# Substitutions in a nanobody against a YCII-related domain-containing protein

The target is a YCII-related domain-containing protein from Cystobacterineae.

Target sequence: MPSSLFFARLVPNRPDFPLSMTADEQATMRAHGEFLQGQFAAGTLVVAGPVLDPAGVFGMAVFEAESLDEVHRLLERDPARAVGRYEVASMGPSIVRPARPAGS

Starting nanobody, numbered sequentially along the chain: EVQLVESGGGLVQPGGSLTLSCAASGSTSSILYTAWYRQAPGKKRELVAGITFQGLMDYMDSVKGRFTISRDNAKNSVYLQMNSLRAEDTAVYYCAAVALRNALTGELLGYWGQGTLVTVSS

Predicted starting complex, target first:
Amino acid sequence: MPSSLFFARLVPNRPDFPLSMTADEQATMRAHGEFLQGQFAAGTLVVAGPVLDPAGVFGMAVFEAESLDEVHRLLERDPARAVGRYEVASMGPSIVRPARPAGS
Amino acid sequence: EVQLVESGGGLVQPGGSLTLSCAASGSTSSILYTAWYRQAPGKKRELVAGITFQGLMDYMDSVKGRFTISRDNAKNSVYLQMNSLRAEDTAVYYCAAVALRNALTGELLGYWGQGTLVTVSS
Repeated sequence: MPSSLFFARLVPNRPDFPLSMTADEQATMRAHGEFLQGQFAAGTLVVAGPVLDPAGVFGMAVFEAESLDEVHRLLERDPARAVGRYEVASMGPSIVRPARPAGS
Repeated sequence: EVQLVESGGGLVQPGGSLTLSCAASGSTSSILYTAWYRQAPGKKRELVAGITFQGLMDYMDSVKGRFTISRDNAKNSVYLQMNSLRAEDTAVYYCAAVALRNALTGELLGYWGQGTLVTVSS
């Protein structure tokens, strides 16, 4: 069952968001990190992290899923929707490193 | 935790120069990005210049060619060299840093200095 890769950009509601977070927003981003860790453990998240653009930091993630609709439904559960918007697109053919062997 | 302390603000004539310093202390190895922001009275705070931990730099258009951001890792400090100062550069300048709080989750935190006043007046 081939799945596809999808690029997701998390654009904060304001450009200085990481520098101006309230305590509630910091808690939301902590929950967001836990959400991403859960997706990584489940095998749906390939990679995620902040993109250090000097003009403004934003988040990125790559998901493996069977459809764009599946990614949108998945992201409805991400707490970060309270503080930003996701922009999602299908990726073309990609090079991804193999999973590392356990204990070898 | 990271603490940031700015210095170097003051009164200067148009066309003059100042160097702002931002000294970081605490968990400084976690800093991923440091920037200078400024806020003039009645205006929104705006990004002036930023530098990533890898040395990538960017500037707002109105300061390009006049301001230079740089970093001294040995002193845990970031500098803003301001040349050819104009009245419109008058503002409180803030040092800000984005740091990695949790490498496993990618969680970031932001830190701000207290600000240093730059006044450009004839």

The structures, and every verdict on whether binding strengthens, weakens or holds, come from computation rather than experiment.

1. Leu56 to Val, in the binder's CDR2, has a neutral predicted effect. The leucine only grazes the target's Pro54, and the shorter valine keeps no consistent contact with the target. Such a marginal contact seems to contribute little, and the starting design remains the baseline.

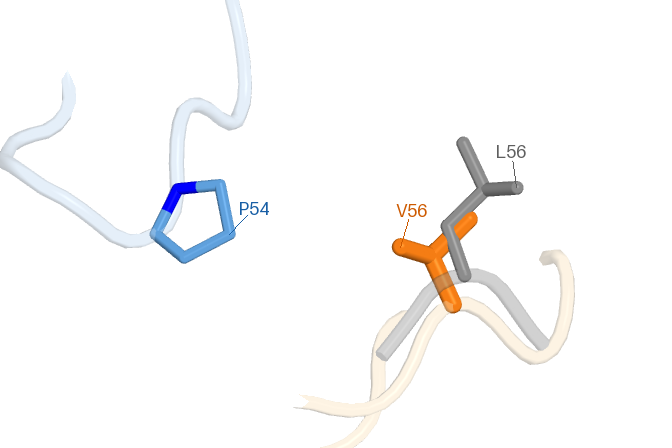
Leu56 to Val beside target Pro54, with the old side chain in gray, the new one in orange and the target in blue. These views use one predicted model apiece and draw its polar contacts as dashes; some don't hold up in repeat predictions, and the text doesn't count them.

2. Glu107 to Gly, in CDR3, brings a predicted loss. The glutamate lies against the target's Arg30, an acidic side chain beside a basic one, whereas the glycine variant cannot be placed reliably on the target. Glycine removes both the packing surface and the complementary charge, and it may also loosen the loop. Glu107 stays.

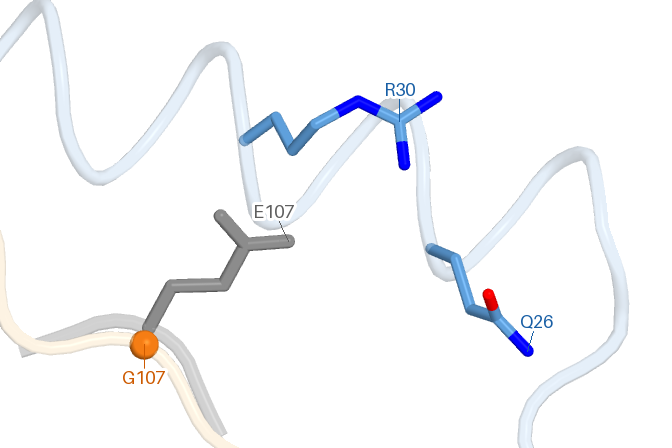
Glu107 to Gly, shown with target Gln26 and Arg30.

3. For Gly50 to Ala, in CDR2, the predicted effect is positive. Glycine makes no lasting contact here, but the alanine methyl reaches the ring of the target's Pro54. It probably fills a small gap with nonpolar surface, which suits a proline ring and requires no flexible side chain to become ordered. Ala50 enters the baseline.

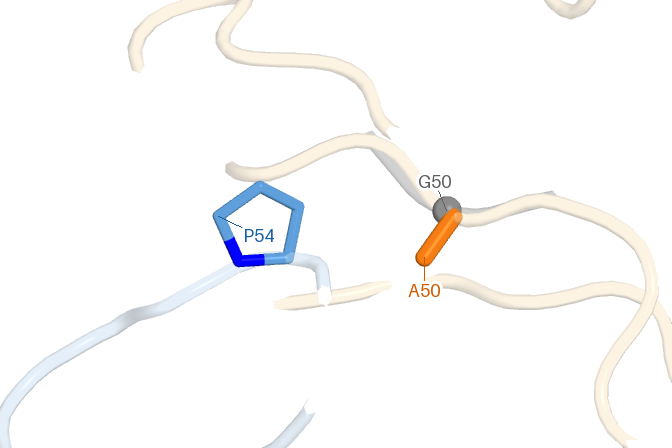
Gly50 to Ala next to target Pro54.

4. Val98 to Pro, in CDR3, gives a large predicted loss. The valine rests against the target's Pro18 and Leu19, and with proline no dependable binding arrangement emerges. Both residues are nonpolar, but proline restricts the backbone and lacks an amide hydrogen, so it may distort the base of the loop as well as disturb the packing. The baseline keeps Val98.

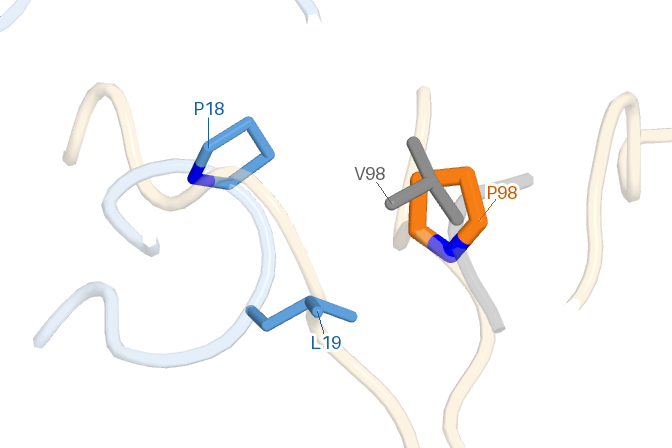
Val98 to Pro, with the variant superimposed on the baseline pose near target Pro18 and Leu19.

5. This round combines Arg101 to Trp and Gly110 to Thr, both in CDR3, and the predicted effect is strongly negative. In the baseline, binder Arg101 sits near the like charge of target Arg30, while binder Gly110 forms a backbone-to-backbone hydrogen bond with target Pro18. The variant has no well-defined position on the target. Any relief of charge repulsion is apparently outweighed, perhaps by the bulk of tryptophan or by threonine crowding the backbone contact, but this pair cannot tell us which. Neither is kept.

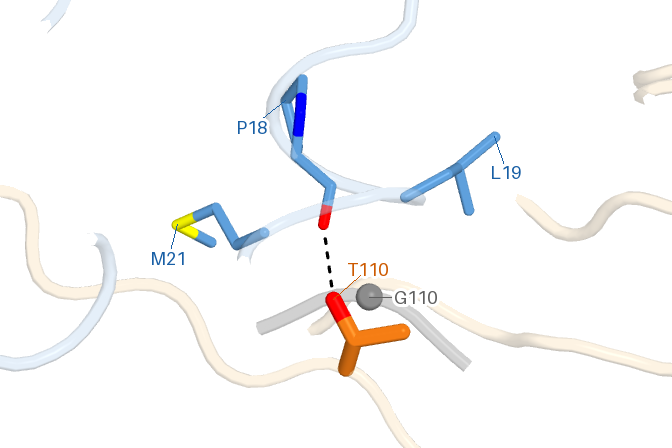
Gly110 to Thr among target Pro18, Leu19 and Met21.

6. Leu104 to Ile, in CDR3, leaves predicted binding essentially unchanged. Both residues hydrogen-bond to the target's Gln37 through their backbone. Because that interaction uses the main chain, moving the branch point of the side chain plausibly matters little. The baseline retains leucine.

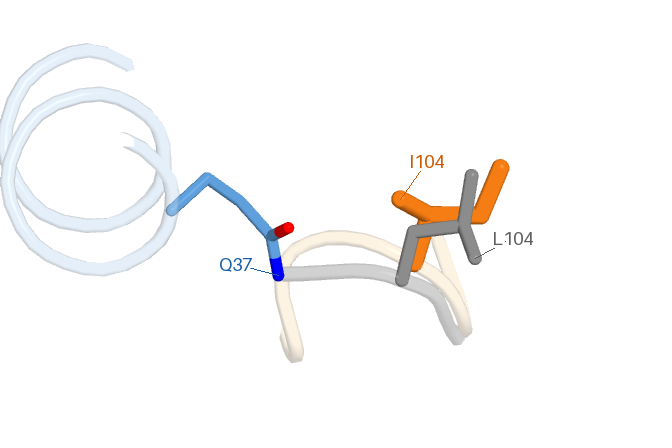
Leu104 to Ile beside target Gln37.

7. Phe53 to Leu, in CDR2, produces neither a predicted gain nor a loss. The phenyl ring sits against the target's Leu52, which the smaller leucine only brushes. The full aromatic contact therefore seems dispensable, at least when another hydrophobic residue takes its place. Phe53 remains in the baseline.

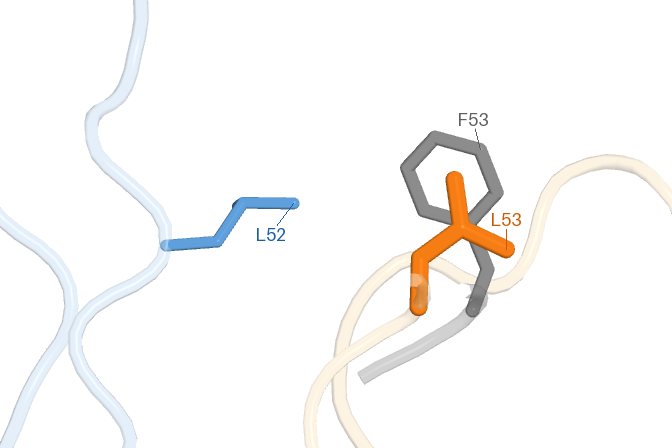
Phe53 to Leu alongside target Leu52.

8. Together, Ala96 to Val and Leu104 to Val, both in CDR3, lead to a predicted loss. Binder residue 96 still contacts the target's Leu19, and residue 104 keeps its backbone hydrogen bond to the target's Gln37, so the contacts offer no clear explanation. The tolerance of isoleucine at 104 makes crowding at 96 a reasonable suspicion, although neither valine is examined alone. Both are set aside.

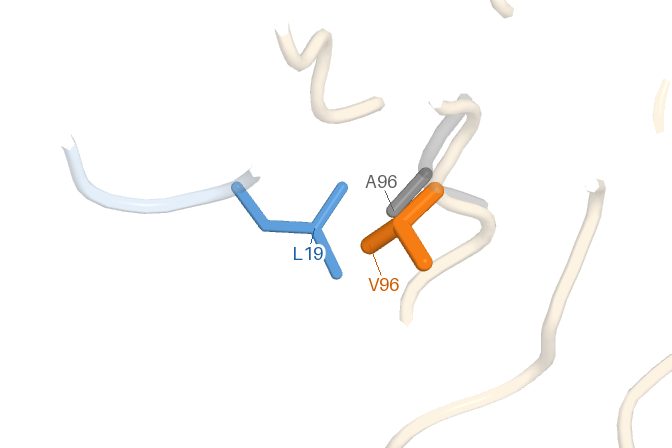
Ala96 to Val next to target Leu19.

9. Tyr33 to Phe in CDR1 comes with Thr105 to Asn in CDR3, and the predicted effect is negative. The tyrosine hydrogen-bonds to the backbone of target Pro54 and lies against both that proline and target Val57. Phenylalanine, lacking the hydroxyl, retains only the Val57 contact. Meanwhile, the threonine's close fit against target Gly33 gives way to glancing contacts between asparagine and the target's Gly33 and Gln37. Either site could account for the loss, and the baseline is unchanged.

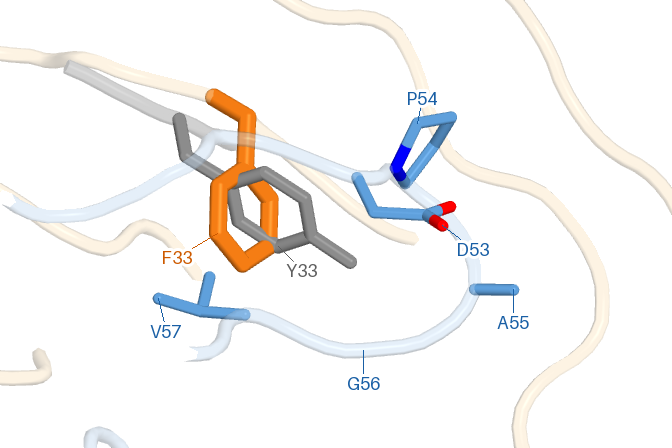
Tyr33 to Phe beside the target segment from Asp53 to Val57.

10. Thr52 to Met, in CDR2, results in a predicted loss. Methionine touches the same target residues as threonine, Leu52 and Pro54, but its neighbours are affected. Binder Tyr33 loses both its hydrogen bond and its packing with target Pro54, and binder Ala50 also parts from that proline. The longer side chain probably wedges the target loop away from the surrounding binder surface. Thr52 stays.

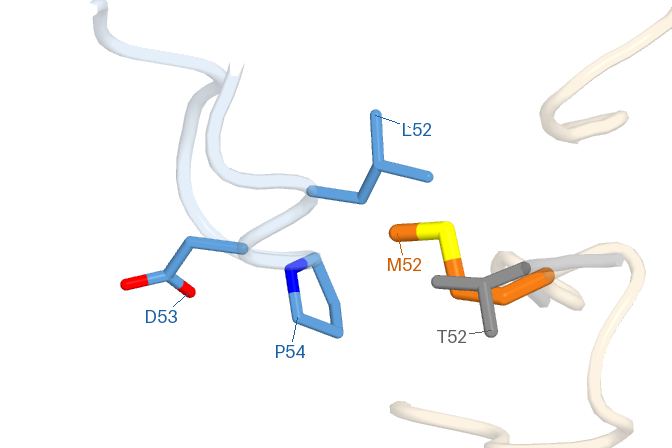
Thr52 to Met with target Leu52, Asp53 and Pro54.

11. With Gly110 to Arg, in CDR3, the predicted effect is strongly negative. The glycine's backbone hydrogen-bonds to that of target Pro18, whereas the arginine variant finds no convincing fit. A bond between two main chains demands a close approach, which may leave no room for a long, charged side chain. The substitution is dropped.

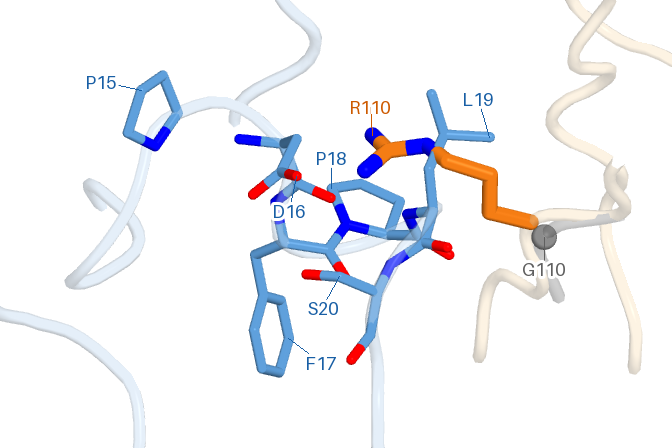
Gly110 to Arg, with the variant overlaid on the baseline pose beside target residues Pro15 through Ser20.

12. Gly110 to Val carries a large predicted loss. In place of a complex with a defined backbone bond to target Pro18, there is again no trustworthy arrangement. Valine is compact and uncharged, so arginine's length and charge are unlikely to be the whole explanation. The baseline keeps glycine.

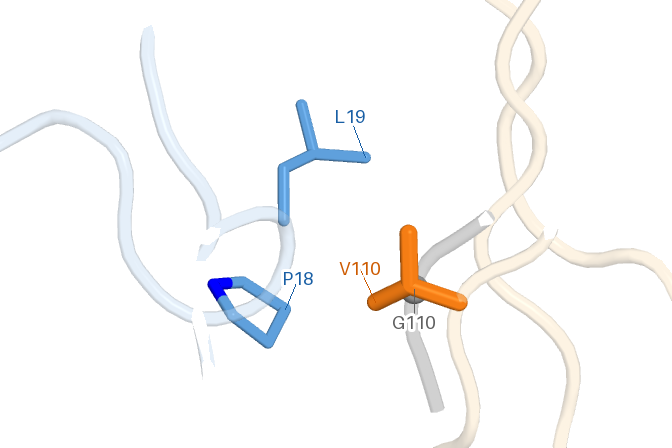
Gly110 to Val near target Pro18 and Leu19.

13. For Gly110 to Leu, the predicted loss is large as well. The binder's placement becomes uncertain, and with it the backbone bond to target Pro18. Leucine branches farther from the main chain than valine does, yet it meets the same fate. Taken with arginine, and consistent with the threonine-containing pair, this suggests that the position needs glycine's small size or its unusual backbone freedom. Gly110 is retained.

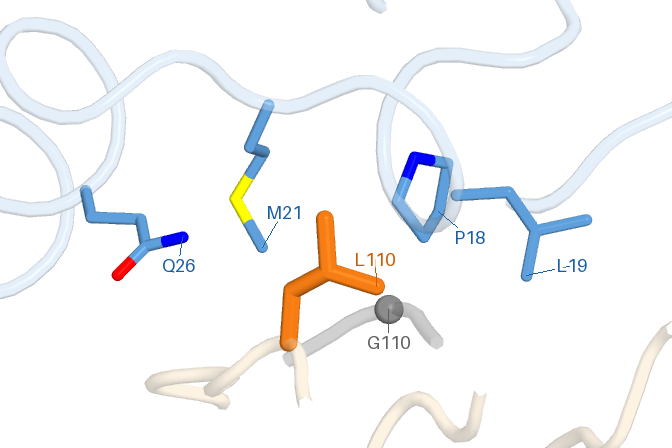
Gly110 to Leu among target Pro18, Leu19, Met21 and Gln26.

14. Thr105 to Gly, in CDR3, has a negative predicted effect. Threonine nestles against the target helix at Gly33, where the absence of a side chain allows a close approach, while the new glycine merely skims target Gly33 and Gln37. Binder Leu108 gains contact with target Pro18, but binder Tyr33 loses its hydrogen bond and packing with target Pro54, and binder Thr52 leaves target Leu52. These changes in other loops suggest that the threonine helps set how the whole nanobody sits. It remains in the baseline.

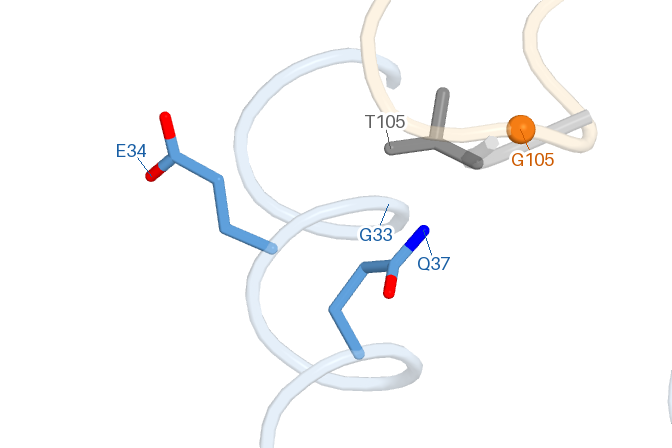
Thr105 to Gly beside target Gly33, Glu34 and Gln37.

15. Tyr33 to Leu, in CDR1, yields a predicted gain. The tyrosine's hydrogen bond to the backbone of target Pro54 disappears, and its packing against target Pro54 and Val57 is replaced by light contacts with those residues and target Asp53. The contacts alone do not explain the improvement. A smaller aliphatic side chain may let the target loop settle more comfortably, and the hydrogen bond is evidently not essential in the model. Leu33 joins Ala50 in the baseline.

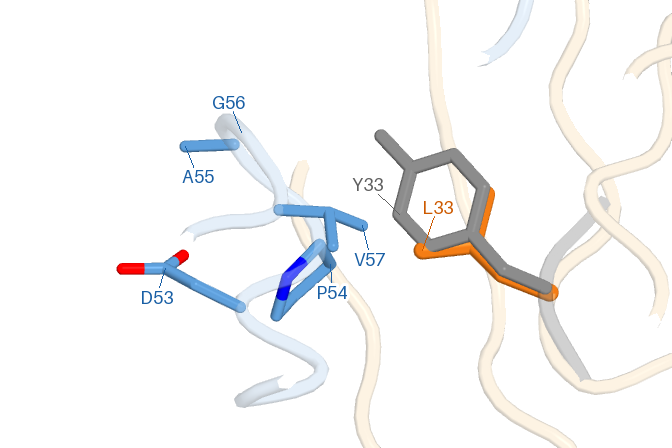
Tyr33 to Leu along the target segment from Asp53 to Val57.

16. Arg101 to Leu and Leu109 to Ile are made together in CDR3, with a positive predicted effect. Leucine at 101 removes the positive charge near target Arg30 and lightly touches that residue and target Gln26. At 109, leucine's packing against Gln26 becomes a looser spread of isoleucine contacts over the target's Pro18, Met21 and Gln26. Target Gln26 also gains hydrogen bonds with binder Glu107 and the backbone of binder Leu108. Relief of repulsion and a reseating of the loop are both plausible, though the credit cannot be divided between the substitutions. Both are carried forward.

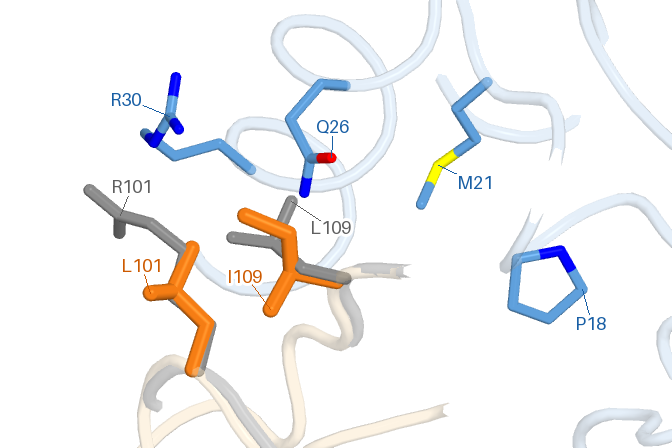
Arg101 to Leu and Leu109 to Ile with target Pro18, Met21, Gln26 and Arg30.

17. Pairing Asp58 to Ser in CDR2 with Leu108 to Ile in CDR3 gives a predicted loss. Serine preserves the aspartate's contact with target Pro54 and adds one with target Ala55. Isoleucine keeps the backbone hydrogen bond to target Gln26 and the packing against target Pro18, but no longer reaches target Pro50. That missing contact is a possible cause, although an effect of the serine cannot be excluded. Neither enters the baseline.

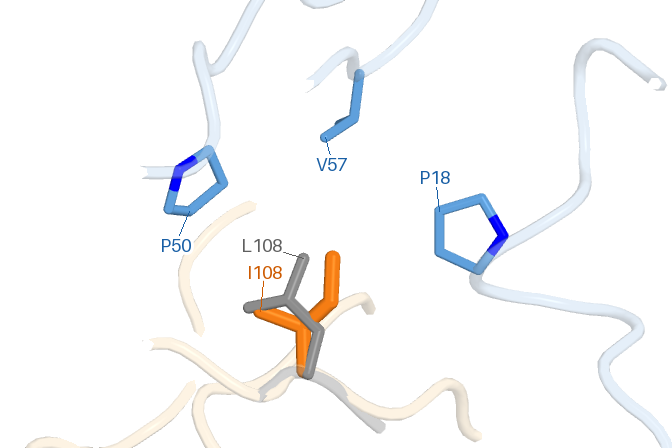
Leu108 to Ile among target Pro18, Pro50 and Val57.

18. The predicted effect of Leu108 to Thr, in CDR3, is negative. The backbone hydrogen bond to target Gln26 survives, but the shorter, more polar threonine loses the leucine's contacts with the target's Pro18 and Pro50. This single substitution suggests that the side chain matters in its own right, probably as a hydrophobic bridge between the prolines. Leu108 stays.

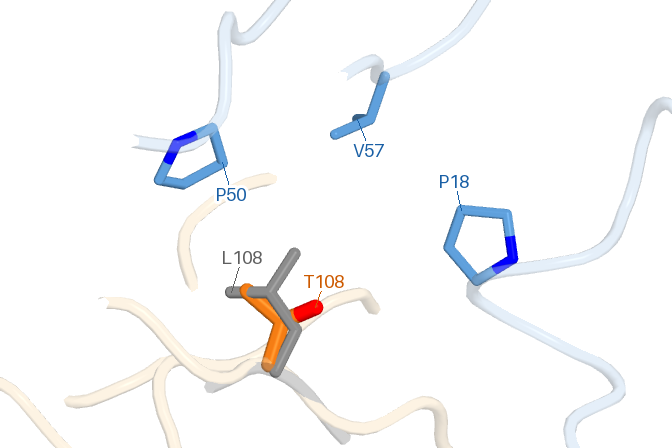
Leu108 to Thr, shown with target Pro18, Pro50 and Val57.

The best design overall is the baseline from round 16, which carries Tyr33 to Leu, Gly50 to Ala, Arg101 to Leu and Leu109 to Ile. It shows a large predicted gain over the start, and its interface is modelled with confidence.

Final sequence: EVQLVESGGGLVQPGGSLTLSCAASGSTSSILLTAWYRQAPGKKRELVAAITFQGLMDYMDSVKGRFTISRDNAKNSVYLQMNSLRAEDTAVYYCAAVALLNALTGELIGYWGQGTLVTVSS

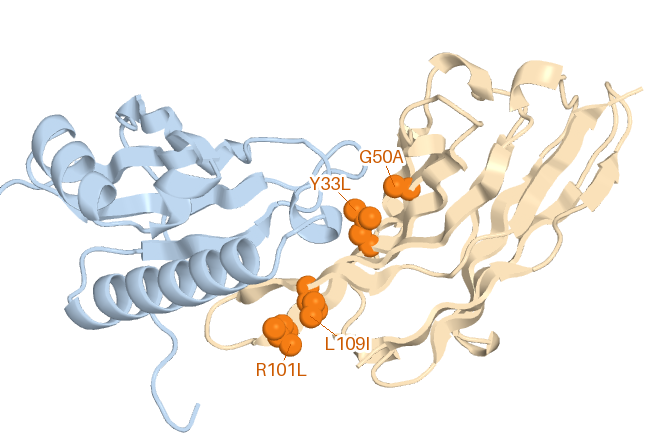
The whole final complex, with the target in pale blue, the binder in pale orange and the side chains that differ from the start as orange spheres.

The predictions favor a binder that fits closely around the target's prolines and leucines. At target Pro18 and Leu19, that means glycine at binder position 110 for the backbone hydrogen bond, valine at 98, and a leucine at 108 that also reaches target Pro50. Binder Ala96 and the framework residues Tyr37 and Trp112 gather around target Leu19, with the tryptophan also hydrogen-bonding to its backbone. A side chain at 110, proline at 98 and a short polar residue at 108 are all disfavored.

Around target Leu52 and Pro54, the predictions favor modest size: alanine at binder position 50, threonine rather than methionine at 52, and leucine rather than tyrosine at 33. Binder Leu32, Phe53, Leu56 and Asp58 complete this patch, and positions 53 and 56 tolerate somewhat smaller hydrophobic residues.

Along the target's helical surface, the favored design keeps binder Thr105 against target Gly33, and binder Glu107 both hydrogen-bonded to target Gln26 and in a salt bridge with target Arg30. Glycine at either binder position brings a predicted loss. Binder position 104 meets target Gln37 through its backbone and accepts leucine or isoleucine. Leucine at 101 and isoleucine at 109 are favored as a pair, which is consistent with keeping positive charge away from target Arg30.